# Redesigning a nanobody against a Rhizobium DUF7007 protein

The target is a DUF7007 domain-containing protein from Rhizobium, and the sequence used here may be just one domain of it.

Target sequence: MAVIYADGIVFHMTSGHGGLHLSADRNTKVHPLLRKDTPWYEEDCEWTIVAVTFPDLFTAYERSMAEKTVRNIWPYAWEMIHGCVLAEGESWAKDRRAFD

The binding site took in strand residues V3, I4, Y5, F11, M13 and L20, helix residues W47, D56, L57, A60, Y61, E62, R63 and M65, and loop residues E43, F58 and T59. The binder was a nanobody of 122 residues.

Starting nanobody: QVQLQESGGGLVQAGGSLRLSCAASGTILSINPTGWYRQAPGKERELVAGIFPFGLTNYADSVKGRFTISRDNAKNTVYLQMNSLKPEDTAVYYCAVSLRERSTSLDDPDYWGQGTQVTVSS

Predicted starting complex, target first:
Amino acid sequence: MAVIYADGIVFHMTSGHGGLHLSADRNTKVHPLLRKDTPWYEEDCEWTIVAVTFPDLFTAYERSMAEKTVRNIWPYAWEMIHGCVLAEGESWAKDRRAFD
Amino acid sequence: QVQLQESGGGLVQAGGSLRLSCAASGTILSINPTGWYRQAPGKERELVAGIFPFGLTNYADSVKGRFTISRDNAKNTVYLQMNSLKPEDTAVYYCAVSLRERSTSLDDPDYWGQGTQVTVSS
Repeated sequence: MAVIYADGIVFHMTSGHGGLHLSADRNTKVHPLLRKDTPWYEEDCEWTIVAVTFPDLFTAYERSMAEKTVRNIWPYAWEMIHGCVLAEGESWAKDRRAFD
Repeated sequence: QVQLQESGGGLVQAGGSLRLSCAASGTILSINPTGWYRQAPGKERELVAGIFPFGLTNYADSVKGRFTISRDNAKNTVYLQMNSLKPEDTAVYYCAVSLRERSTSLDDPDYWGQGTQVTVSS
């Protein structure tokens, strides 16, 4: 089952996992450090990339959760995009890599 | 025009369970935030539970662990499973949807259902 989420964004829903398909115009707006090699963003956590790129298409609650997820999973992209350095405890992936 | 149809309310003894349903036509509940709200006599309407397109949910503290919101996208229906009901859960329960193009908050939904009465006797 598929439904138009917004212009250039289609939400594909299955009984298992779904995803968002971005048009070429939409996908080029995703920051290069977060952009997938395909136009497909999986429902689990990759929808958060879409949410931080197009925040006006999401509620304040969704935006807050998406920012937390992107910061936790893609900390270096987050730091480059926002011009900051994440501290210990602010990102799961960064904290894990510090032990390697 | 969005039409929301609640069902599943009724009279139940304390400790019992009810499942409320909110049905809509099309796919409106699959892509828009949806909430269950309640209003007891003399009180303000309050958000009980919310559900968002990509699996996020939230709950009022008073119902956490007892109530579960869920969605069946194939049926365009949102449910509220209410367990361990208490007399203070007695209220008219409403579903409502916040349309993304008009509103981004469950605090001020765009369309409301008619409501269904839930009465919990001691």

Residues are numbered sequentially along each chain, without an antibody numbering scheme. All structures and changes in binding described here were computed, and none was measured. Each variant was made from the best design so far, called the parent, and compared with it.

## S30G

The nanobody's S30, in CDR1, rested against the target's M13. With glycine there, predicted binding was essentially unchanged, and the parent stayed. G30 only grazed target F11, while contacts nearby were reshuffled: binder I31 reached F11, T27 left target V3, and F54 left target Y5 and F58. The serine side chain apparently contributed little.

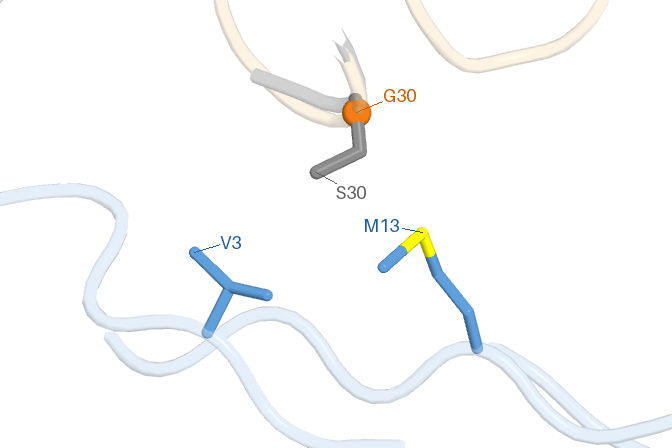
S30G near target V3 and M13, with the old side chain in gray, the new one in orange and target residues in blue. Dashes in these pictures mark polar contacts in a single prediction; some don't hold up in repeat predictions, and the text doesn't count them.

## I28T

I28, also in CDR1, had no consistent contact with the target. Changing it to threonine made the modelled interaction stronger, and this variant became the parent.

T28 packed against target V3, taking over from its neighbor T27. Binder I31 gained target F11, while F54 lost target F58. Threonine keeps a methyl group for packing but is smaller and more polar than isoleucine, which may suit a partly exposed spot beside the strand.

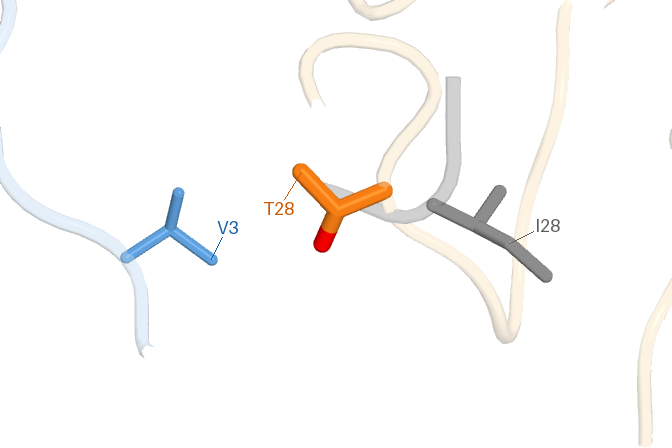
I28T beside target V3.

## F54M

In CDR2, F54 sat among target Y5, F11, L20, E43 and W47. The methionine variant was predicted to bind far worse and was dropped. It yielded no reliable pose, so its contacts could not be read. A flexible chain may be a poor substitute for a flat, rigid ring in such aromatic surroundings.

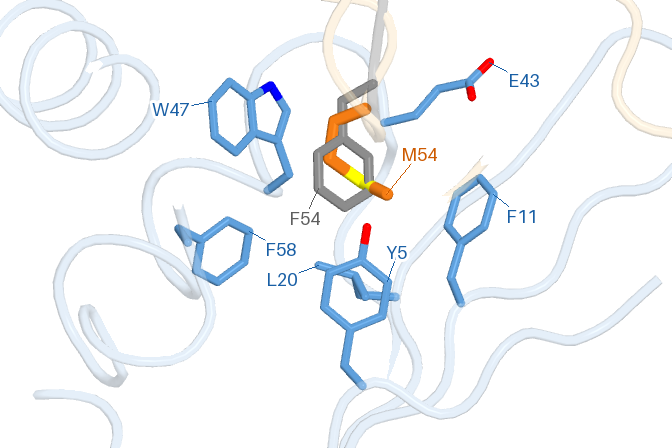
F54M with target Y5, F11, L20, E43, W47 and F58.

## S105E

S105, in CDR3, just brushed target T59. Glutamate at this position ranked higher and was carried forward along with T28.

E105 packed on T59 and formed a hydrogen bond to the backbone of target A60. The longer side chain probably bridged a gap that serine could not, and a carboxylate is a good partner for an exposed backbone NH.

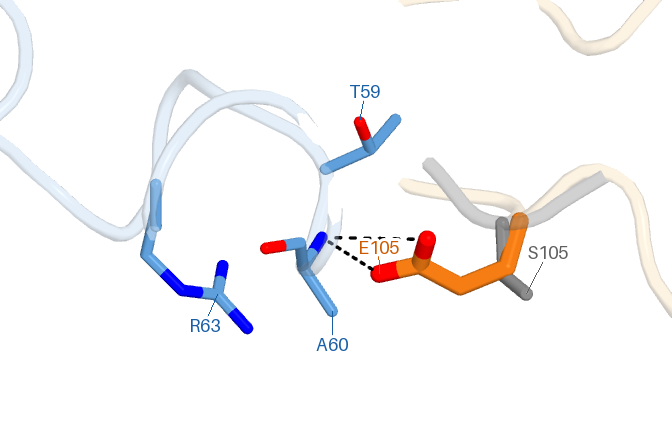
S105E with target T59, A60 and R63.

## F52L

CDR2's F52 lay against target T59, Y61 and E62. With leucine in its place, the modelled interaction became much weaker, and the parent was kept. The complex could not be placed with confidence. Leucine is still hydrophobic, so the loss suggests that the size or flat face of the ring mattered.

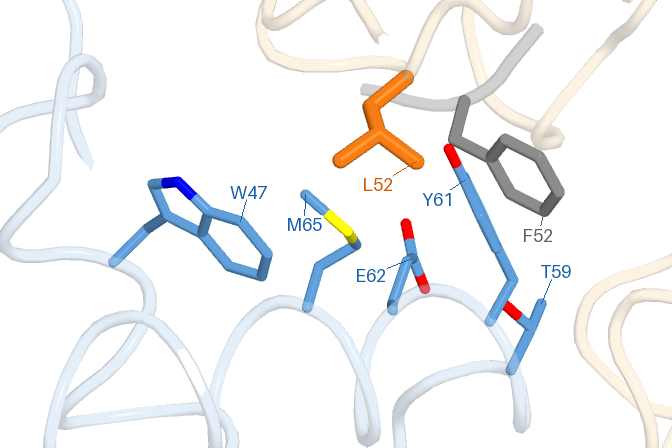
F52L with target W47, T59, Y61, E62 and M65.

## F52G

Glycine removed the side chain that F52 had laid on target T59, Y61 and E62. This variant ranked far lower and was discarded, again without a dependable pose. Glycine offers no side chain for packing and can loosen a loop, and either effect could have contributed.

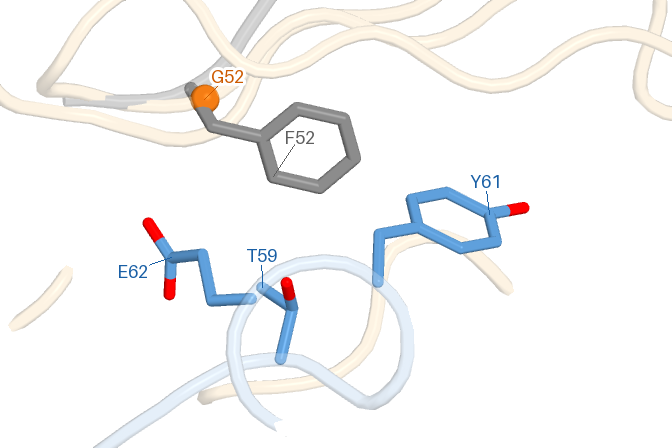
F52G with target T59, Y61 and E62.

## P33D

The nanobody's P33, in CDR1, made only glancing contact with target T59. Aspartate was predicted to bind much worse and was not kept.

No trustworthy pose emerged, and so light a contact does not explain the loss. Proline may have held the loop in shape, or the new negative charge may have been unwelcome near target E62.

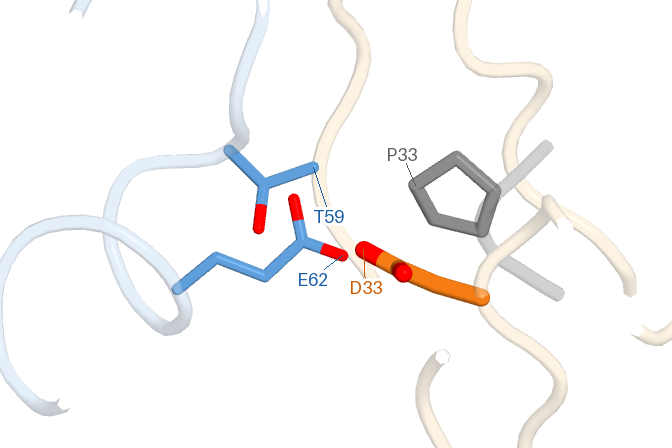
P33D with target T59 and E62.

## F54L

In the current parent, F54 touched target F11, L20, E43 and W47. Leucine ranked far lower, leaving the parent in place. The model found no convincing arrangement for the complex. As with methionine, hydrophobicity alone seemed unable to replace the ring.

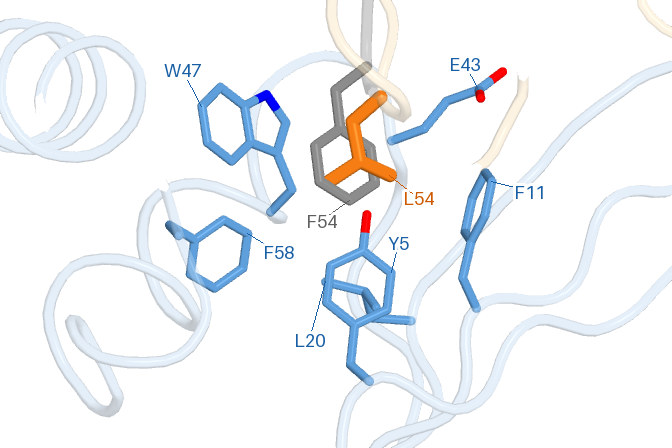
F54L with target Y5, F11, L20, E43, W47 and F58.

## S30G with T28 and E105 in place

Binder S30 still packed on target M13 when glycine was tried in this newer background. The variant ranked level with the parent and was not adopted. G30 lightly touched target F11 and M13, again suggesting that little depended on the serine.

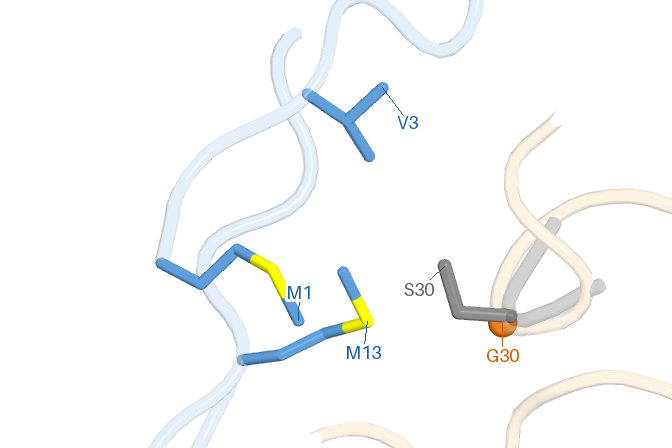
S30G with target M1, V3 and M13.

## F54I

Isoleucine replaced the F54 ring that contacted target F11, L20, E43 and W47. The modelled interaction weakened sharply, so the change was rejected.

I54 still reached F11, L20 and W47, but not E43. CDR1 also suffered, with S30 losing target M13 and I31 losing target Y5 and F11. A poorer fit at position 54 may have unsettled the neighboring loop.

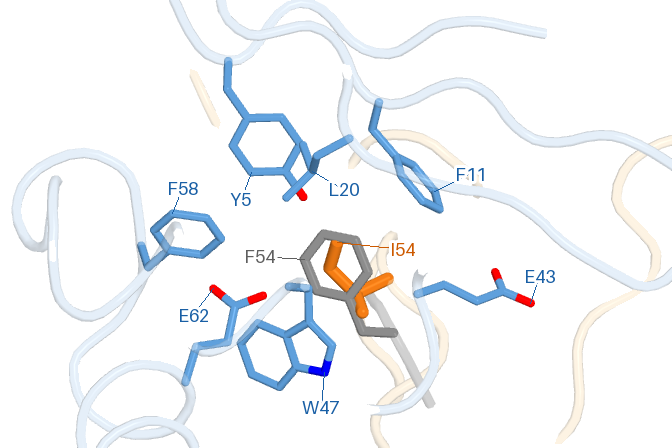
F54I with target Y5, F11, L20, E43, W47, F58 and E62.

## R100F

R100, in CDR3, packed on target Y5 and hydrogen bonded to it. It also made a hydrogen bond to the backbone of target L57 and a salt bridge with target E62. Phenylalanine here was predicted to bind far worse, and arginine stayed.

F100 packed on target V3 and Y5 but could make none of the polar interactions. Binder I31 lost Y5, while T28 picked up target M1 and E105 packed on target A60. The added packing apparently could not make up for the missing hydrogen bonds and charge pairing.

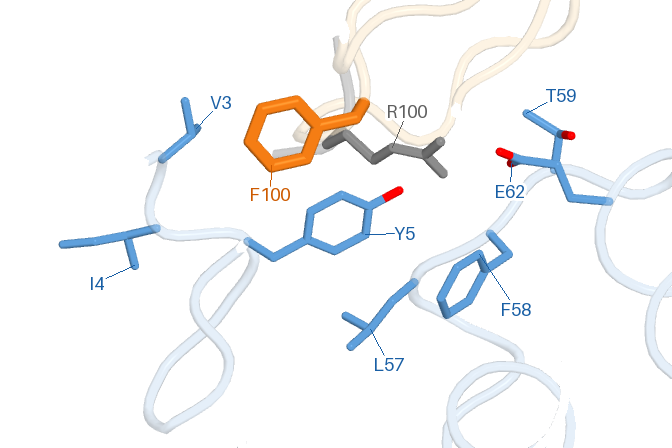
R100F with target V3, I4, Y5, L57, F58, T59 and E62.

## N32H/F54M

This variant changed CDR1's N32, which had no stable target contact, together with F54, which lay on target F11, L20, E43 and W47. It ranked much lower and was set aside.

H32 did not engage the target either, and M54 touched the same residues as phenylalanine had. The contacts therefore do not explain the drop. The earlier F54M result makes methionine a likely cause, though the effect of histidine was not isolated.

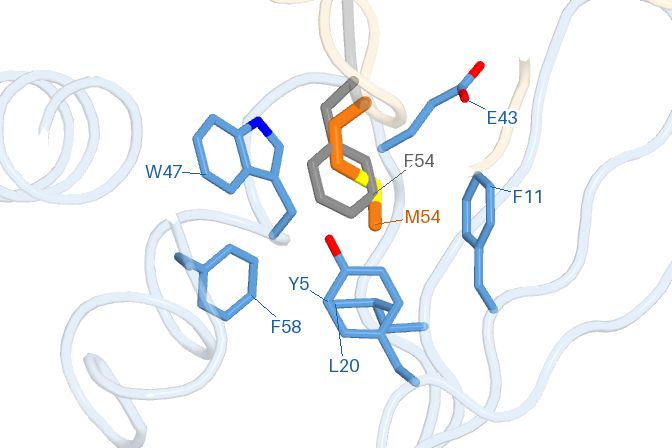
F54M from N32H/F54M, with target Y5, F11, L20, E43, W47 and F58.

## N58E/T104L

Binder N58, in CDR2, packed on target Y61, and T104, in CDR3, only skimmed target T59. With both changed, the nanobody was predicted to bind better. The pair joined T28 and E105 in the new parent.

E58 kept the Y61 contact, and L104 packed on target F58 and T59. Leucine's larger nonpolar side chain plausibly covered that loop better, but neither change was tested alone, so the gain belongs to the pair.

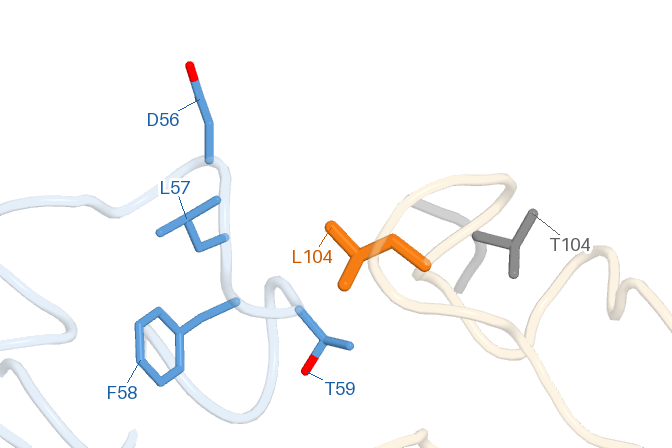
T104L from N58E/T104L, with target D56, L57, F58 and T59.

## F54I with E58 and L104 in place

F54 still contacted target F11, L20, E43 and W47 in the updated parent. Isoleucine once more ranked far lower and was dropped.

I54 held only F11 and W47. Binder L56 gained target Y61, but T28 lost target V3 and I31 lost target Y5 and F11. The repeated disturbance of CDR1 suggests that its fit depended partly on position 54.

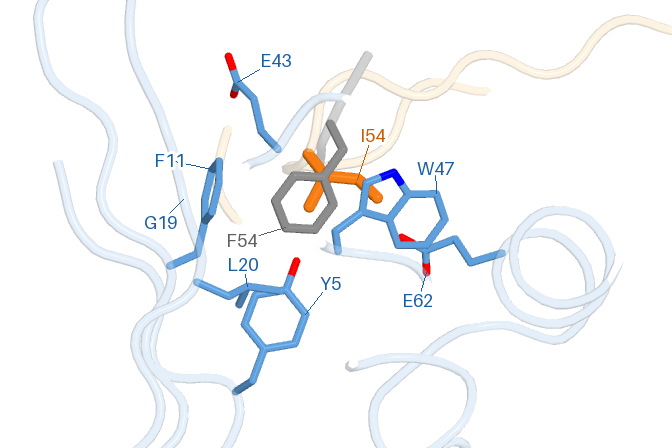
F54I with target Y5, F11, G19, L20, E43, W47 and E62.

## N32H/F54M with E58 and L104 in place

Here too, binder N32 had no lasting target contact, and F54 packed on target F11, L20, E43 and W47. The double change made the modelled interaction far weaker, and the parent remained. This time the pose was too uncertain to interpret, but the result matched the earlier losses with methionine.

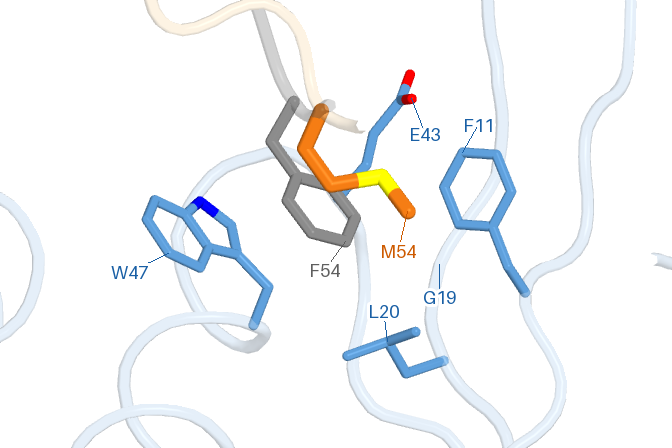
F54M from N32H/F54M, laid onto the parent's pose, with target F11, G19, L20, E43 and W47.

## F54M with E58 and L104 in place

Methionine was then tried alone in place of F54 and its packing on target F11, L20, E43 and W47. It was predicted to bind much worse and was not retained.

M54 touched all those residues and target Y5 as well, so the contacts give no account of the loss. Reaching the same neighbors probably did not mean fitting them as closely. The result also showed that a large drop did not require N32H.

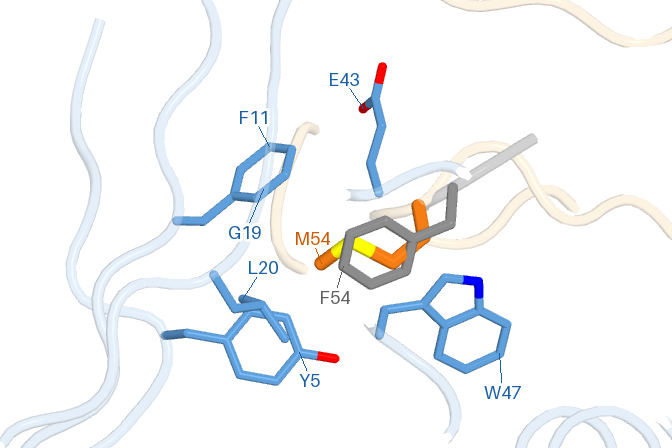
F54M with target Y5, F11, G19, L20, E43 and W47.

## L29S/F54M

CDR1's L29 had no regular contact with the target, while F54 met target F11, L20, E43 and W47. Changing both gave a variant that ranked far below the parent and was discarded.

The nanobody shifted on the target. S29 made no stable contact, and M54 touched only target Y5 and W47. Binder T28 left target V3, P33 left target T59, and R100 lost its hydrogen bond to Y5. L29 may have supported CDR1 from within, but F54M was damaging alone, so serine's share is unknown.

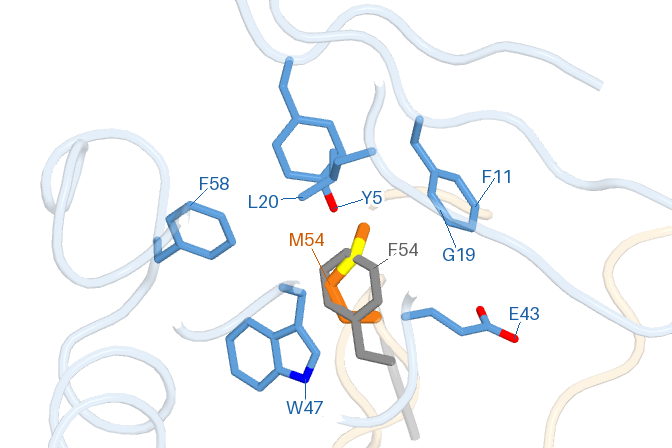
F54M from L29S/F54M, with target Y5, F11, G19, L20, E43, W47 and F58.

## I31Y

I31, in CDR1, packed on target V3, Y5 and F11. With tyrosine, the modelled interaction got weaker, so isoleucine was kept.

Y31 preserved those contacts and added a hydrogen bond to the backbone of Y5. Binder T28 moved from target V3 to M1, and F54 gained target G19. The bulkier ring may have nudged CDR1 out of its preferred position, at a cost greater than the new bond was worth.

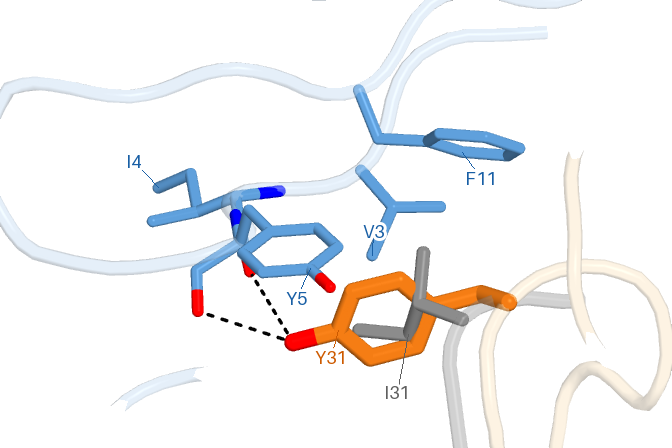
I31Y with target V3, I4, Y5 and F11.

## N32H/R100S

Binder N32 had no persistent target contact, whereas R100 engaged target Y5, the L57 backbone and E62. This variant was predicted to bind far worse and was rejected.

It gave no credible pose. Serine lacks arginine's reach and charge, a likely explanation that agrees with R100F, although N32H may also have contributed.

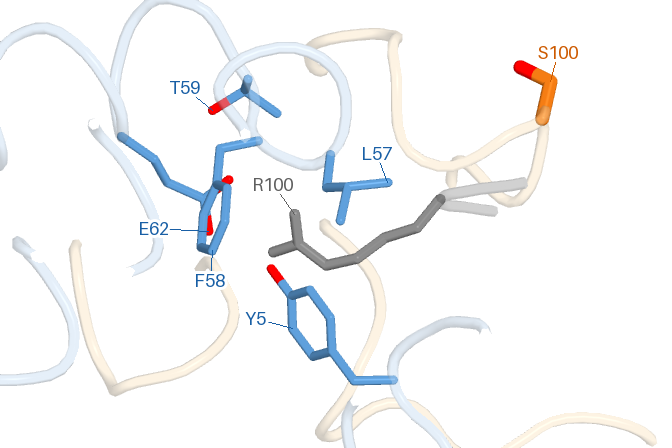
R100S from N32H/R100S, laid onto the parent's pose, with target Y5, L57, F58, T59 and E62.

## The final design

The best design carried I28T/N58E/T104L/S105E. It was predicted to bind far better than the starting nanobody, and its interface was modelled with confidence.

Final nanobody: QVQLQESGGGLVQAGGSLRLSCAASGTTLSINPTGWYRQAPGKERELVAGIFPFGLTEYADSVKGRFTISRDNAKNTVYLQMNSLKPEDTAVYYCAVSLRERSLELDDPDYWGQGTQVTVSS

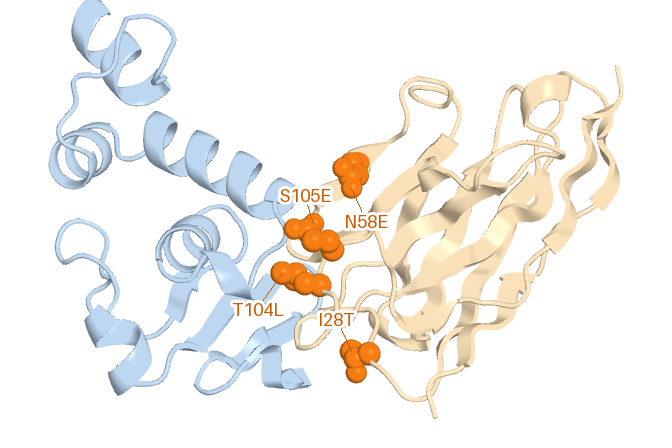
The final complex, with the target in pale blue, the binder in pale orange and side chains that differ from the start as orange spheres.

## What this target wants from a binder

The predictions favored a core of binder F52, F54 and R100. The F52 ring lay on target T59, Y61 and E62, and the F54 ring on target F11, L20, E43 and W47. Every replacement tried at these positions ranked far lower, although no other aromatic was tested. Position 100 appeared to need a long, positive hydrogen bond donor that could join target Y5, the L57 backbone and E62.

The gains came around that core. The models preferred a small threonine at binder position 28 against target V3, and glutamate at 105 reaching the target's A60 backbone. They also favored E58 and L104 as a pair, against target Y61 and the F58–T59 loop respectively. Position 30 accepted serine or glycine.

The predictions argued against trading either CDR2 ring for an aliphatic side chain or glycine, removing R100, enlarging I31 to tyrosine, or replacing P33 with aspartate. A substitute that kept the old contacts, or even added a hydrogen bond, could still be predicted to bind worse.